# Substitutions in a minibinder against a phage tail assembly protein

The target is a phage tail assembly protein from Enterobacterales.

Target sequence: MKEFPLSKPIMAHNEKIHVLELQEPTYEQVEQFGIPFSYTDKGEMKLDTRSALAYIPALAGIPRSSAEKMALKDIFMATMTIVGFFTGSETPPPSDADSITPPISGS

Starting binder sequence: DRNFFRDFLRLLRDDPDKFKRVLKDLFRDFVRDLFKLAGGDGEDDEEEIERLVDRFAEEDMDDVVRQFRRLNLS

Structure prediction before any mutation:
Amino acid sequence: MKEFPLSKPIMAHNEKIHVLELQEPTYEQVEQFGIPFSYTDKGEMKLDTRSALAYIPALAGIPRSSAEKMALKDIFMATMTIVGFFTGSETPPPSDADSITPPISGS
Amino acid sequence: DRNFFRDFLRLLRDDPDKFKRVLKDLFRDFVRDLFKLAGGDGEDDEEEIERLVDRFAEEDMDDVVRQFRRLNLS
């Protein structure tokens, strides 16, 4: 899960929210929505806009109508954050890094 | 196999000006696709797309860079 601060608050579940909590995609969601990016013939990343617009409400746990009210830059940045779940960050794969420290989560 | 996104995130550390240029180009493409999904014809939309891109680059980029750093380099 990643906390995603909104530049413009939105209404969800009769509540004004300022932060999305973006969950990692489930297997079912990936099967349903696909991969939210692809590569051009020149090898550059291109966002899959239709897929991304489907992922945002699902991963944030908000209605689609609420996601439609998001500021454009928030939609874009949420999309980039979601892409990060698929490509990973600069850090090592989480299973190795997370198991080295003695954290309380997961036990 | 291609680690474009990982290499992109490394630009934030190694060449922030290039990071911002790549991010701006990604935003432009994304907005252009949104206009197409909304039924835009593409040609008449380019001026509006450029205004949105310029606003993003001038007003939002610092906040976006900070957010990227927090979310991906924590």
């Amino acid at each position: 899960m990643k906390e995603f601060p909104l530049s413009k608050p939105i209404m969800a579940h009769n509540e004004k929210i300022h932060v999305l909590e973006l969950q990692e995609p489930t297997y079912e969601q990936v099967e349903q929505f696909g991969i939210p990016f692809s590569y051009t013939d020149k090898g550059e990343m291109k966002l899959d806009t239709r897929s991304a617009l489907a992922y945002i409400p699902a991963l944030a746990g908000i209605p689609r109508s609420s996601a439609e009210k998001m500021a454009l830059k928030d939609i874009f940045m949420a999309t980039m954050t979601i892409v990060g779940f698929f490509t990973g960050s600069e850090t090592p794969p989480p299973s190795d890094a997370d198991s080295i420290t003695p954290p309380i989560s997961g036990s | 196999d291609r680690n474009f996104f990982r290499d992109f995130l490394r630009l934030l550390r190694d060449d922030p000006d290039k990071f911002k240029r790549v991010l701006k180009d990604l935003f432009r493409d994304f907005v252009r696709d949104l206009f197409k999904l909304a039924g835009g014809d593409g040609e008449d939309d380019e001026e509006e797309i450029e205004r949105l891109v310029d606003r993003f680059a001038e007003e939002d980029m610092d906040d976006v860079v900070r957010q990227f750093r927090r979310l991906n380099l924590s």

All structures and outcomes here are computed predictions, with no laboratory measurement behind them.

## Helix 1 and the edges of the interface

Step 1 makes R6S in binder helix 1, where the arginine hydrogen-bonds to the backbone of target S89. The substitution likely leaves complex formation unaffected. The serine finds no lasting partner, which suggests that the original hydrogen bond is dispensable. The starting design remains the incumbent, the best design so far and the basis for the next step.

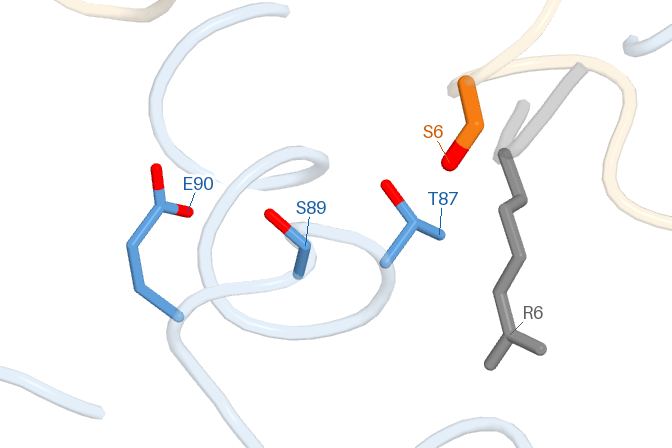
R6S beside target T87, S89 and E90, with the old side chain in gray, the new one in orange and target residues in blue. Here and below, any dashes link polar atoms that lie close in one sampled model; a bond that most other predictions lack is treated as absent in the text.

Step 2 makes D29Q in helix 2, replacing an aspartate with no stable target contact. The predicted verdict for binding is improvement, and the variant becomes the incumbent. The glutamine lies against target K46 and hydrogen-bonds to the backbone of target L47. Its extra length and its amide, which can donate a hydrogen bond, probably let it engage this target strand.

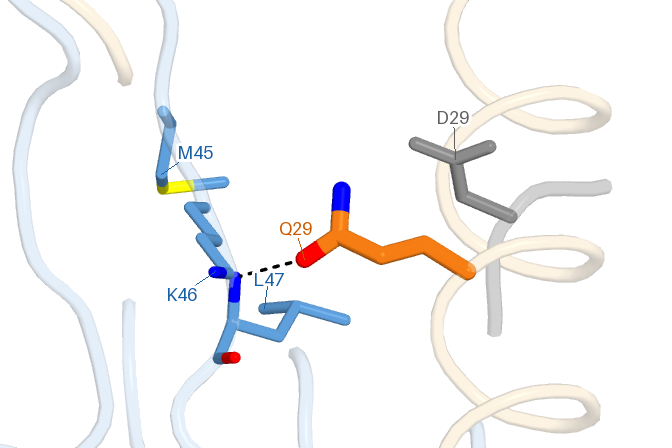
D29Q with target M45, K46 and L47.

Step 3 makes R70W in helix 3, where the arginine only grazes target P5. The modelled association seems to hold, and the incumbent stays. The tryptophan settles against no target residue, so its large ring apparently adds nothing to the interface.

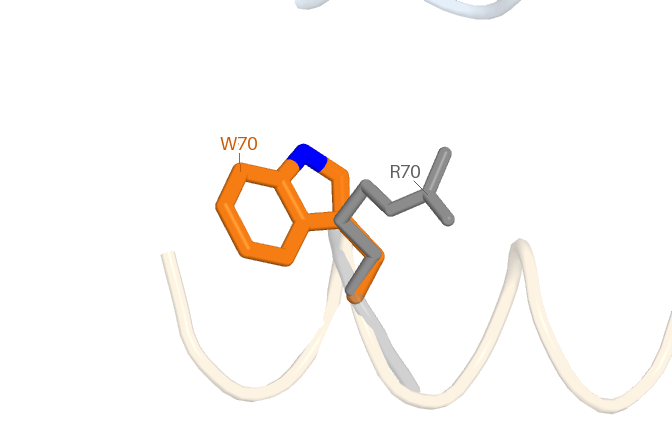
R70W, with the old binder laid onto the new pose and no target residue near enough to draw.

Step 4 makes F5W in helix 1, where the phenylalanine rests on target G84 and T87. The binder is predicted to bind more tightly, and the substitution is carried forward. The tryptophan keeps both contacts and also reaches target M80 and V83, while binder F8 meets target M80. Glycine leaves an open patch on a helix, and the broader ring plausibly covers the one at target G84 more fully.

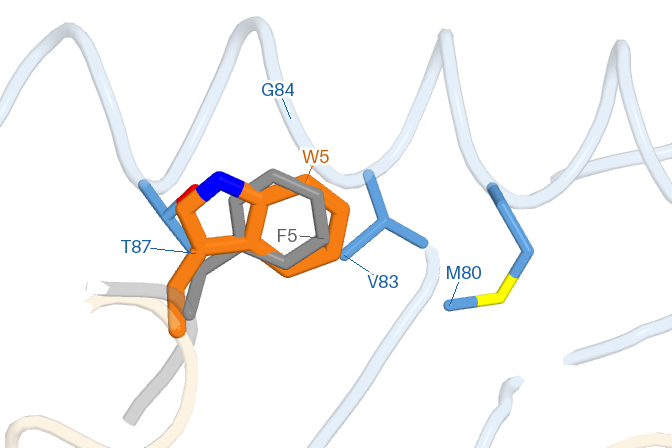
F5W with target M80, V83, G84 and T87.

## The end of helix 2 and the adjoining part of helix 3

Step 5 makes L34Q/L37D in helix 2, where the leucines contact target L53 and R50, respectively. The model expects binding to fall sharply, and the pair is dropped. Binder Q34 now touches target T49, and binder D37 forms a salt bridge with target R50. That charge pair apparently cannot replace the nonpolar packing, although the loss cannot be assigned to either substitution alone.

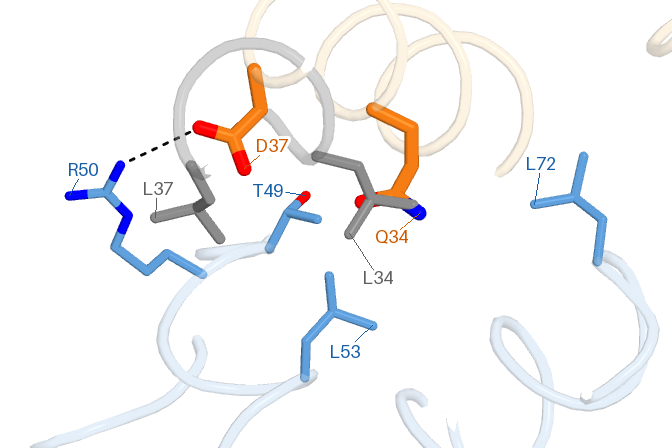
L34Q/L37D with target T49, R50, L53 and L72.

Step 6 makes I49V in helix 3, at a position with no persistent target contact. Complex formation is likely unaffected, and the incumbent is retained. The valine also stays clear of the target, consistent with a conservative change outside the interface.

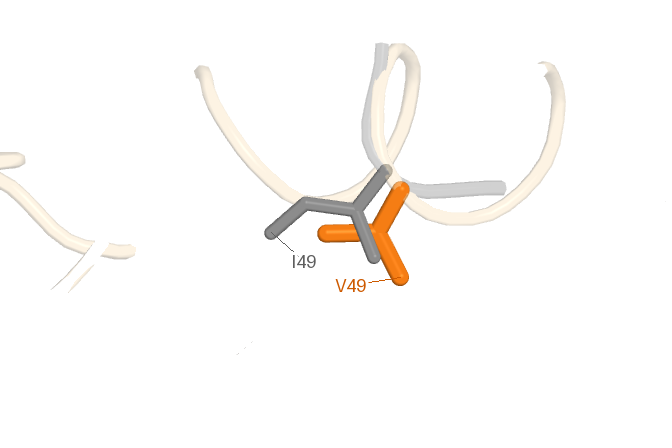
I49V, with no target residue near enough to draw.

Step 7 makes Q29E/F56M. Binder Q29 contacts target K46 and L47 and hydrogen-bonds to the latter's backbone, while binder F56 in helix 3 leans on target F76. The predicted verdict is severe impairment, and neither substitution is kept. Both new residues lose hold of the target, and the pose shifts. Glutamate cannot donate a hydrogen bond as glutamine does, and methionine lacks an aromatic face, so either or both may be responsible.

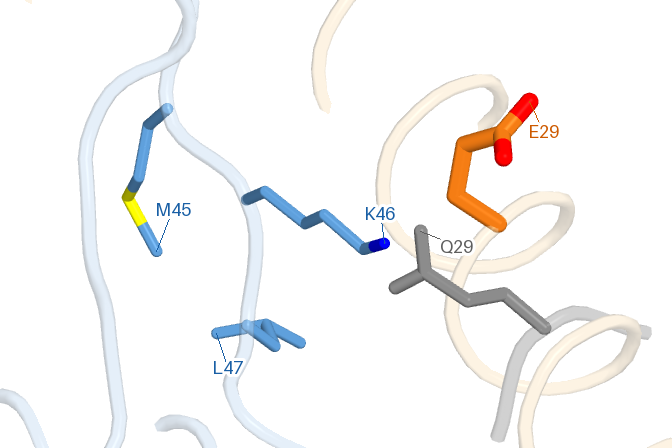
Q29E with target M45, K46 and L47.

Step 8 makes D33Y in helix 2, where the aspartate touches and hydrogen-bonds to target T49. The computed association seems to deteriorate, so the incumbent stands. The tyrosine lies against target T49 and R50 without the hydrogen bond, the binder shifts, and its L37 parts from target R50. The ring may be too bulky for this site, displacing a neighbor to make its own contacts.

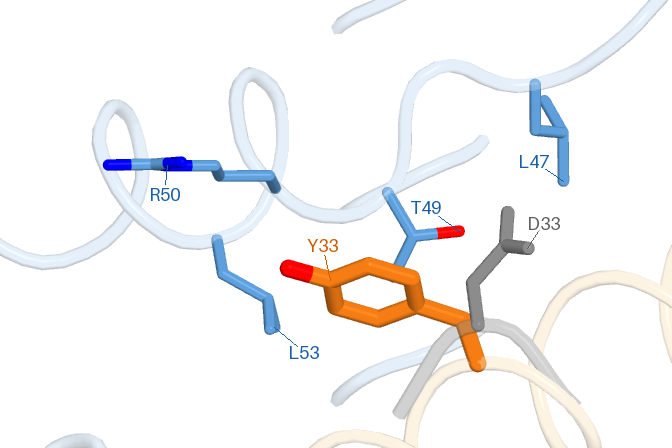
D33Y with target L47, T49, R50 and L53.

## Contacts near the binder's termini

Step 9 makes L71F near the end of helix 3. The leucine sits against target K2 and hydrogen-bonds to it through the binder backbone. This variant is expected to bind more loosely and is set aside. The phenylalanine contacts target F4 and M77 instead, which apparently does not repay the lost link to target K2.

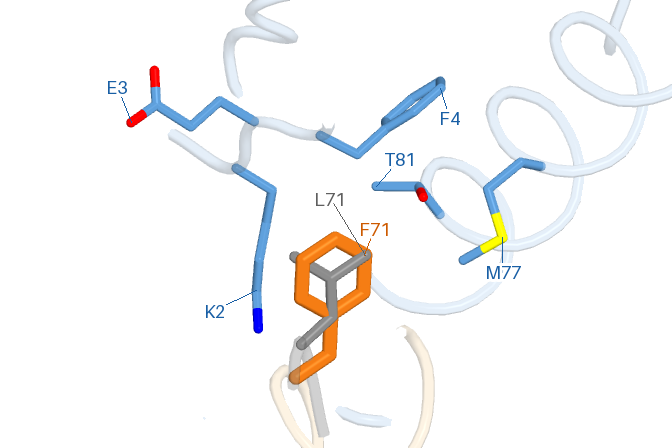
L71F with target K2, E3, F4, M77 and T81.

Step 10 makes L71I, replacing the same leucine at target K2. The model expects binding to fall, and leucine stays. The isoleucine touches only target F4. Both an aromatic residue and a β-branched isomer forfeit target K2, which suggests that leucine's shape matters beyond its hydrophobicity.

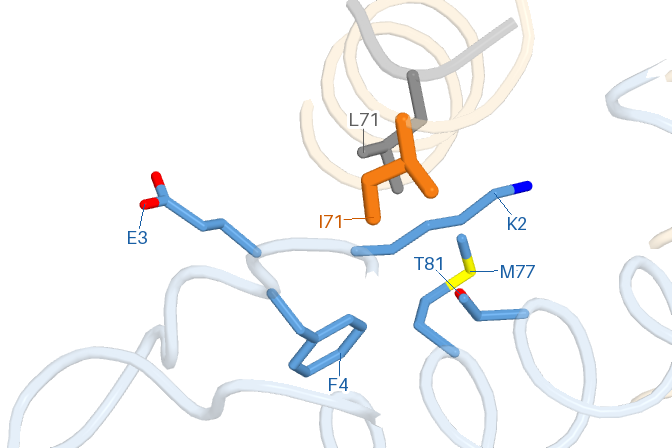
L71I with target K2, E3, F4, M77 and T81.

Step 11 makes F68M in helix 3, where the ring contacts target M77 and M80. The substitution likely leaves complex formation as it was and is not adopted. The methionine reaches the same partners, so a flexible nonpolar chain appears sufficient here.

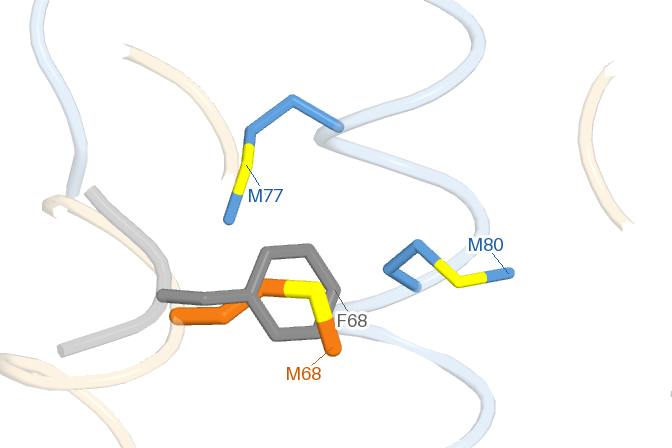
F68M with target M77 and M80.

Step 12 makes F4M in binder helix 1, where the ring nestles against target Y39 and M45. Binding is predicted to be impaired, and the incumbent remains. The methionine keeps target Y39 but trades target M45 for G43. Binder F8 also loses target M80, though it does so without evident cost in step 11. The likelier explanation is that a flat ring spans target Y39 and M45 better.

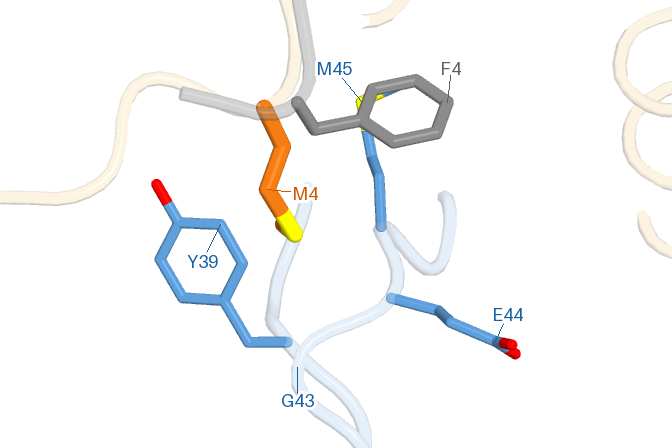
Binder F4M with target Y39, G43, E44 and M45.

## The face of helix 2 and the outer contacts

Step 13 makes D33N, replacing the aspartate that hydrogen-bonds to target T49. The modelled association seems to hold, leaving the incumbent in place. The asparagine preserves that interaction and adds a hydrogen bond to the backbone of target L47, while binder Q29 gains one to the backbone of target M45. The contacts do not explain why these additions bring no benefit.

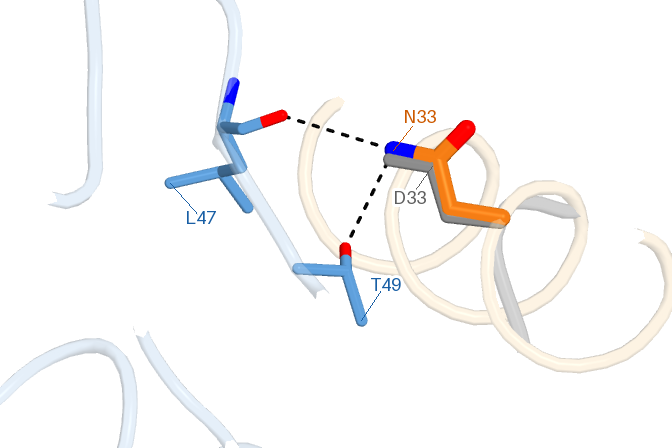
D33N with target L47 and T49, the old binder laid onto the new pose.

Step 14 makes L37S/R70W. In the incumbent, binder L37 touches target R50, and binder R70 hydrogen-bonds to the backbone of target E3. The variant is predicted to bind more loosely and is discarded. Neither new residue maintains a target contact. Step 3 points toward L37S as the cause, since R70W alone is neutral there, but that earlier incumbent has no bond from R70 to target E3 to lose.

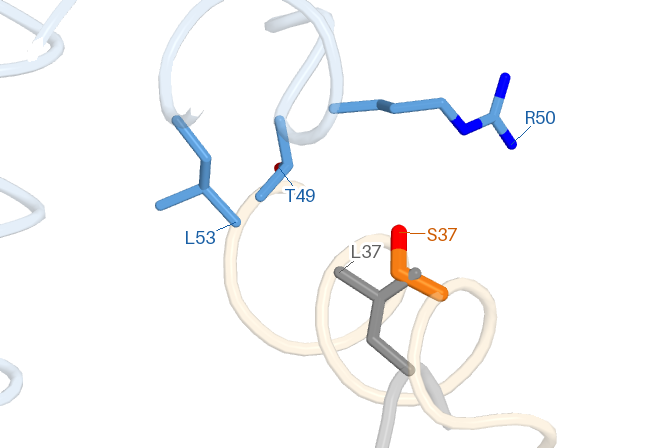
L37S with target T49, R50 and L53.

Step 15 makes F27V in helix 2, where the ring bridges target L72 and F76. The model expects binding to fall steeply, and phenylalanine is retained. The valine still touches target F76 but no longer reaches L72. It probably underfills this hydrophobic patch, and its lower helix propensity may add to the cost.

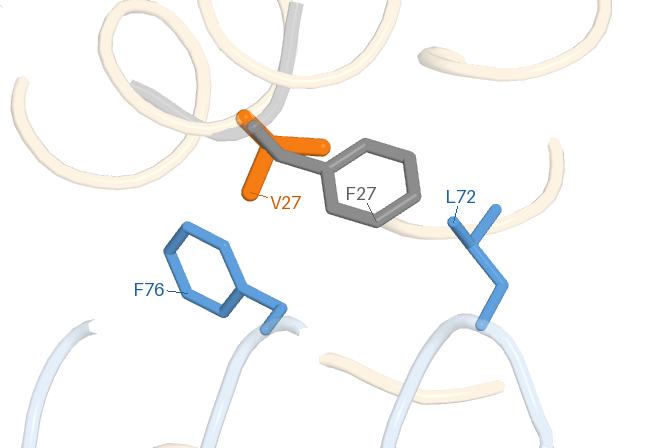
F27V with target L72 and F76.

Step 16 makes F30L/N72F. Binder F30 in helix 2 contacts target T49, L72, I75 and F76, while binder N72 in helix 3 just brushes target K2. The pair likely favors complex formation, and the variant becomes the incumbent. The leucine keeps those partners except target L72, which binder V31 picks up, and the new phenylalanine lies against target K2 and G84. An easier fit along helix 2, added burial at the end of helix 3, or both could account for the gain.

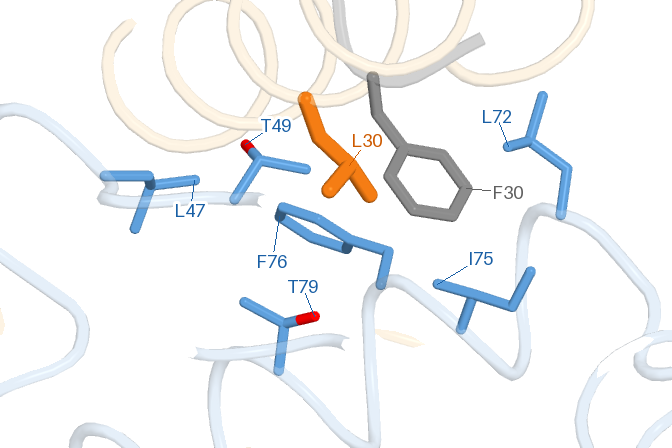
F30L with target L47, T49, L72, I75, F76 and T79.

Step 17 makes R2N/D33G. Binder R2, in the N-terminal loop, has no regular target partner, while binder D33 hydrogen-bonds to target T49. The predicted verdict is no change, and the incumbent stays. The asparagine only skims target E90, and the glycine scarcely meets target T49. Unless R2N compensates, the hydrogen bond is dispensable, which supports bulk as the problem with tyrosine in step 8.

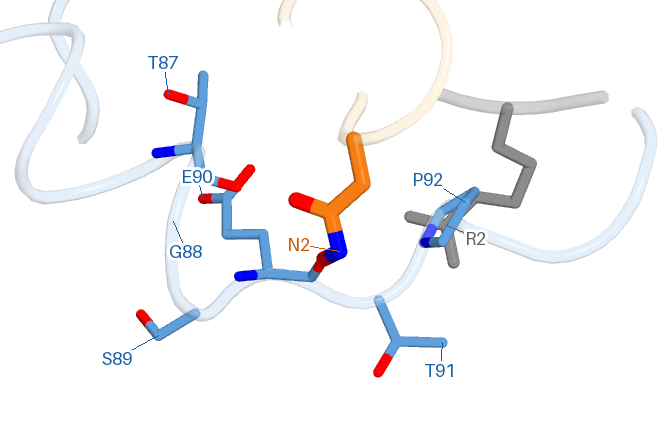
R2N with target T87 through P92, the old binder laid onto the new pose.

## The interface as a whole

The best design carries D29Q/F5W/F30L/N72F. It is predicted to bind far better than the starting design, and its interface is modelled with confidence.

Final binder sequence: DRNFWRDFLRLLRDDPDKFKRVLKDLFRQLVRDLFKLAGGDGEDDEEEIERLVDRFAEEDMDDVVRQFRRLFLS

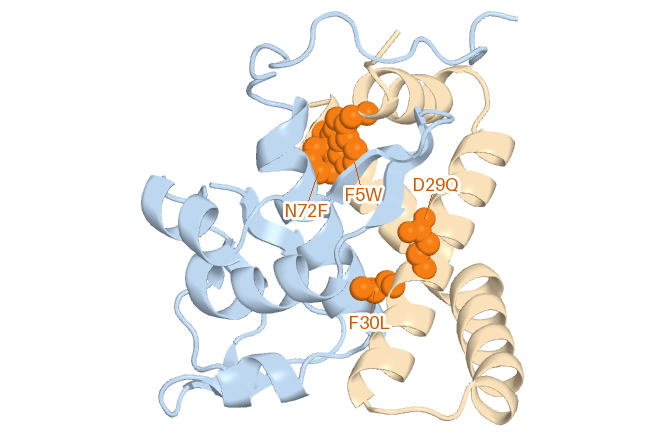
The final complex, with the target in pale blue, the binder in pale orange and the side chains that differ from the start as orange spheres.

The predictions favor broad nonpolar coverage of the target's helical surface from L72 to T87. On the binder, the clearest cases are phenylalanine at 27, across target L72 and F76, and tryptophan at 5, over target M80 to T87. Binder L30 and F72 are favored as a pair, and position 68 accepts phenylalanine or methionine. Binder L23, L26, L52 and V64 also line this surface but are untested.

Along the target's strands, the predictions favor a binder with glutamine at 29 to hydrogen-bond to the backbone, an aromatic ring at 4 against target Y39 and M45, and leucine at 71 beside target K2. Keeping binder L34, L37 and F56 also appears prudent, although that evidence comes only from paired substitutions and L37 has no steady contact in the final complex.

The substitutions tried at binder positions 2, 6, 49 and 70 offer no predicted gain, and position 33 tolerates small residues. The predictions favor designs that avoid a bulky ring at 33, a small side chain at 27, and the exchange of helix 2 leucines for polar residues, even when that exchange creates a salt bridge.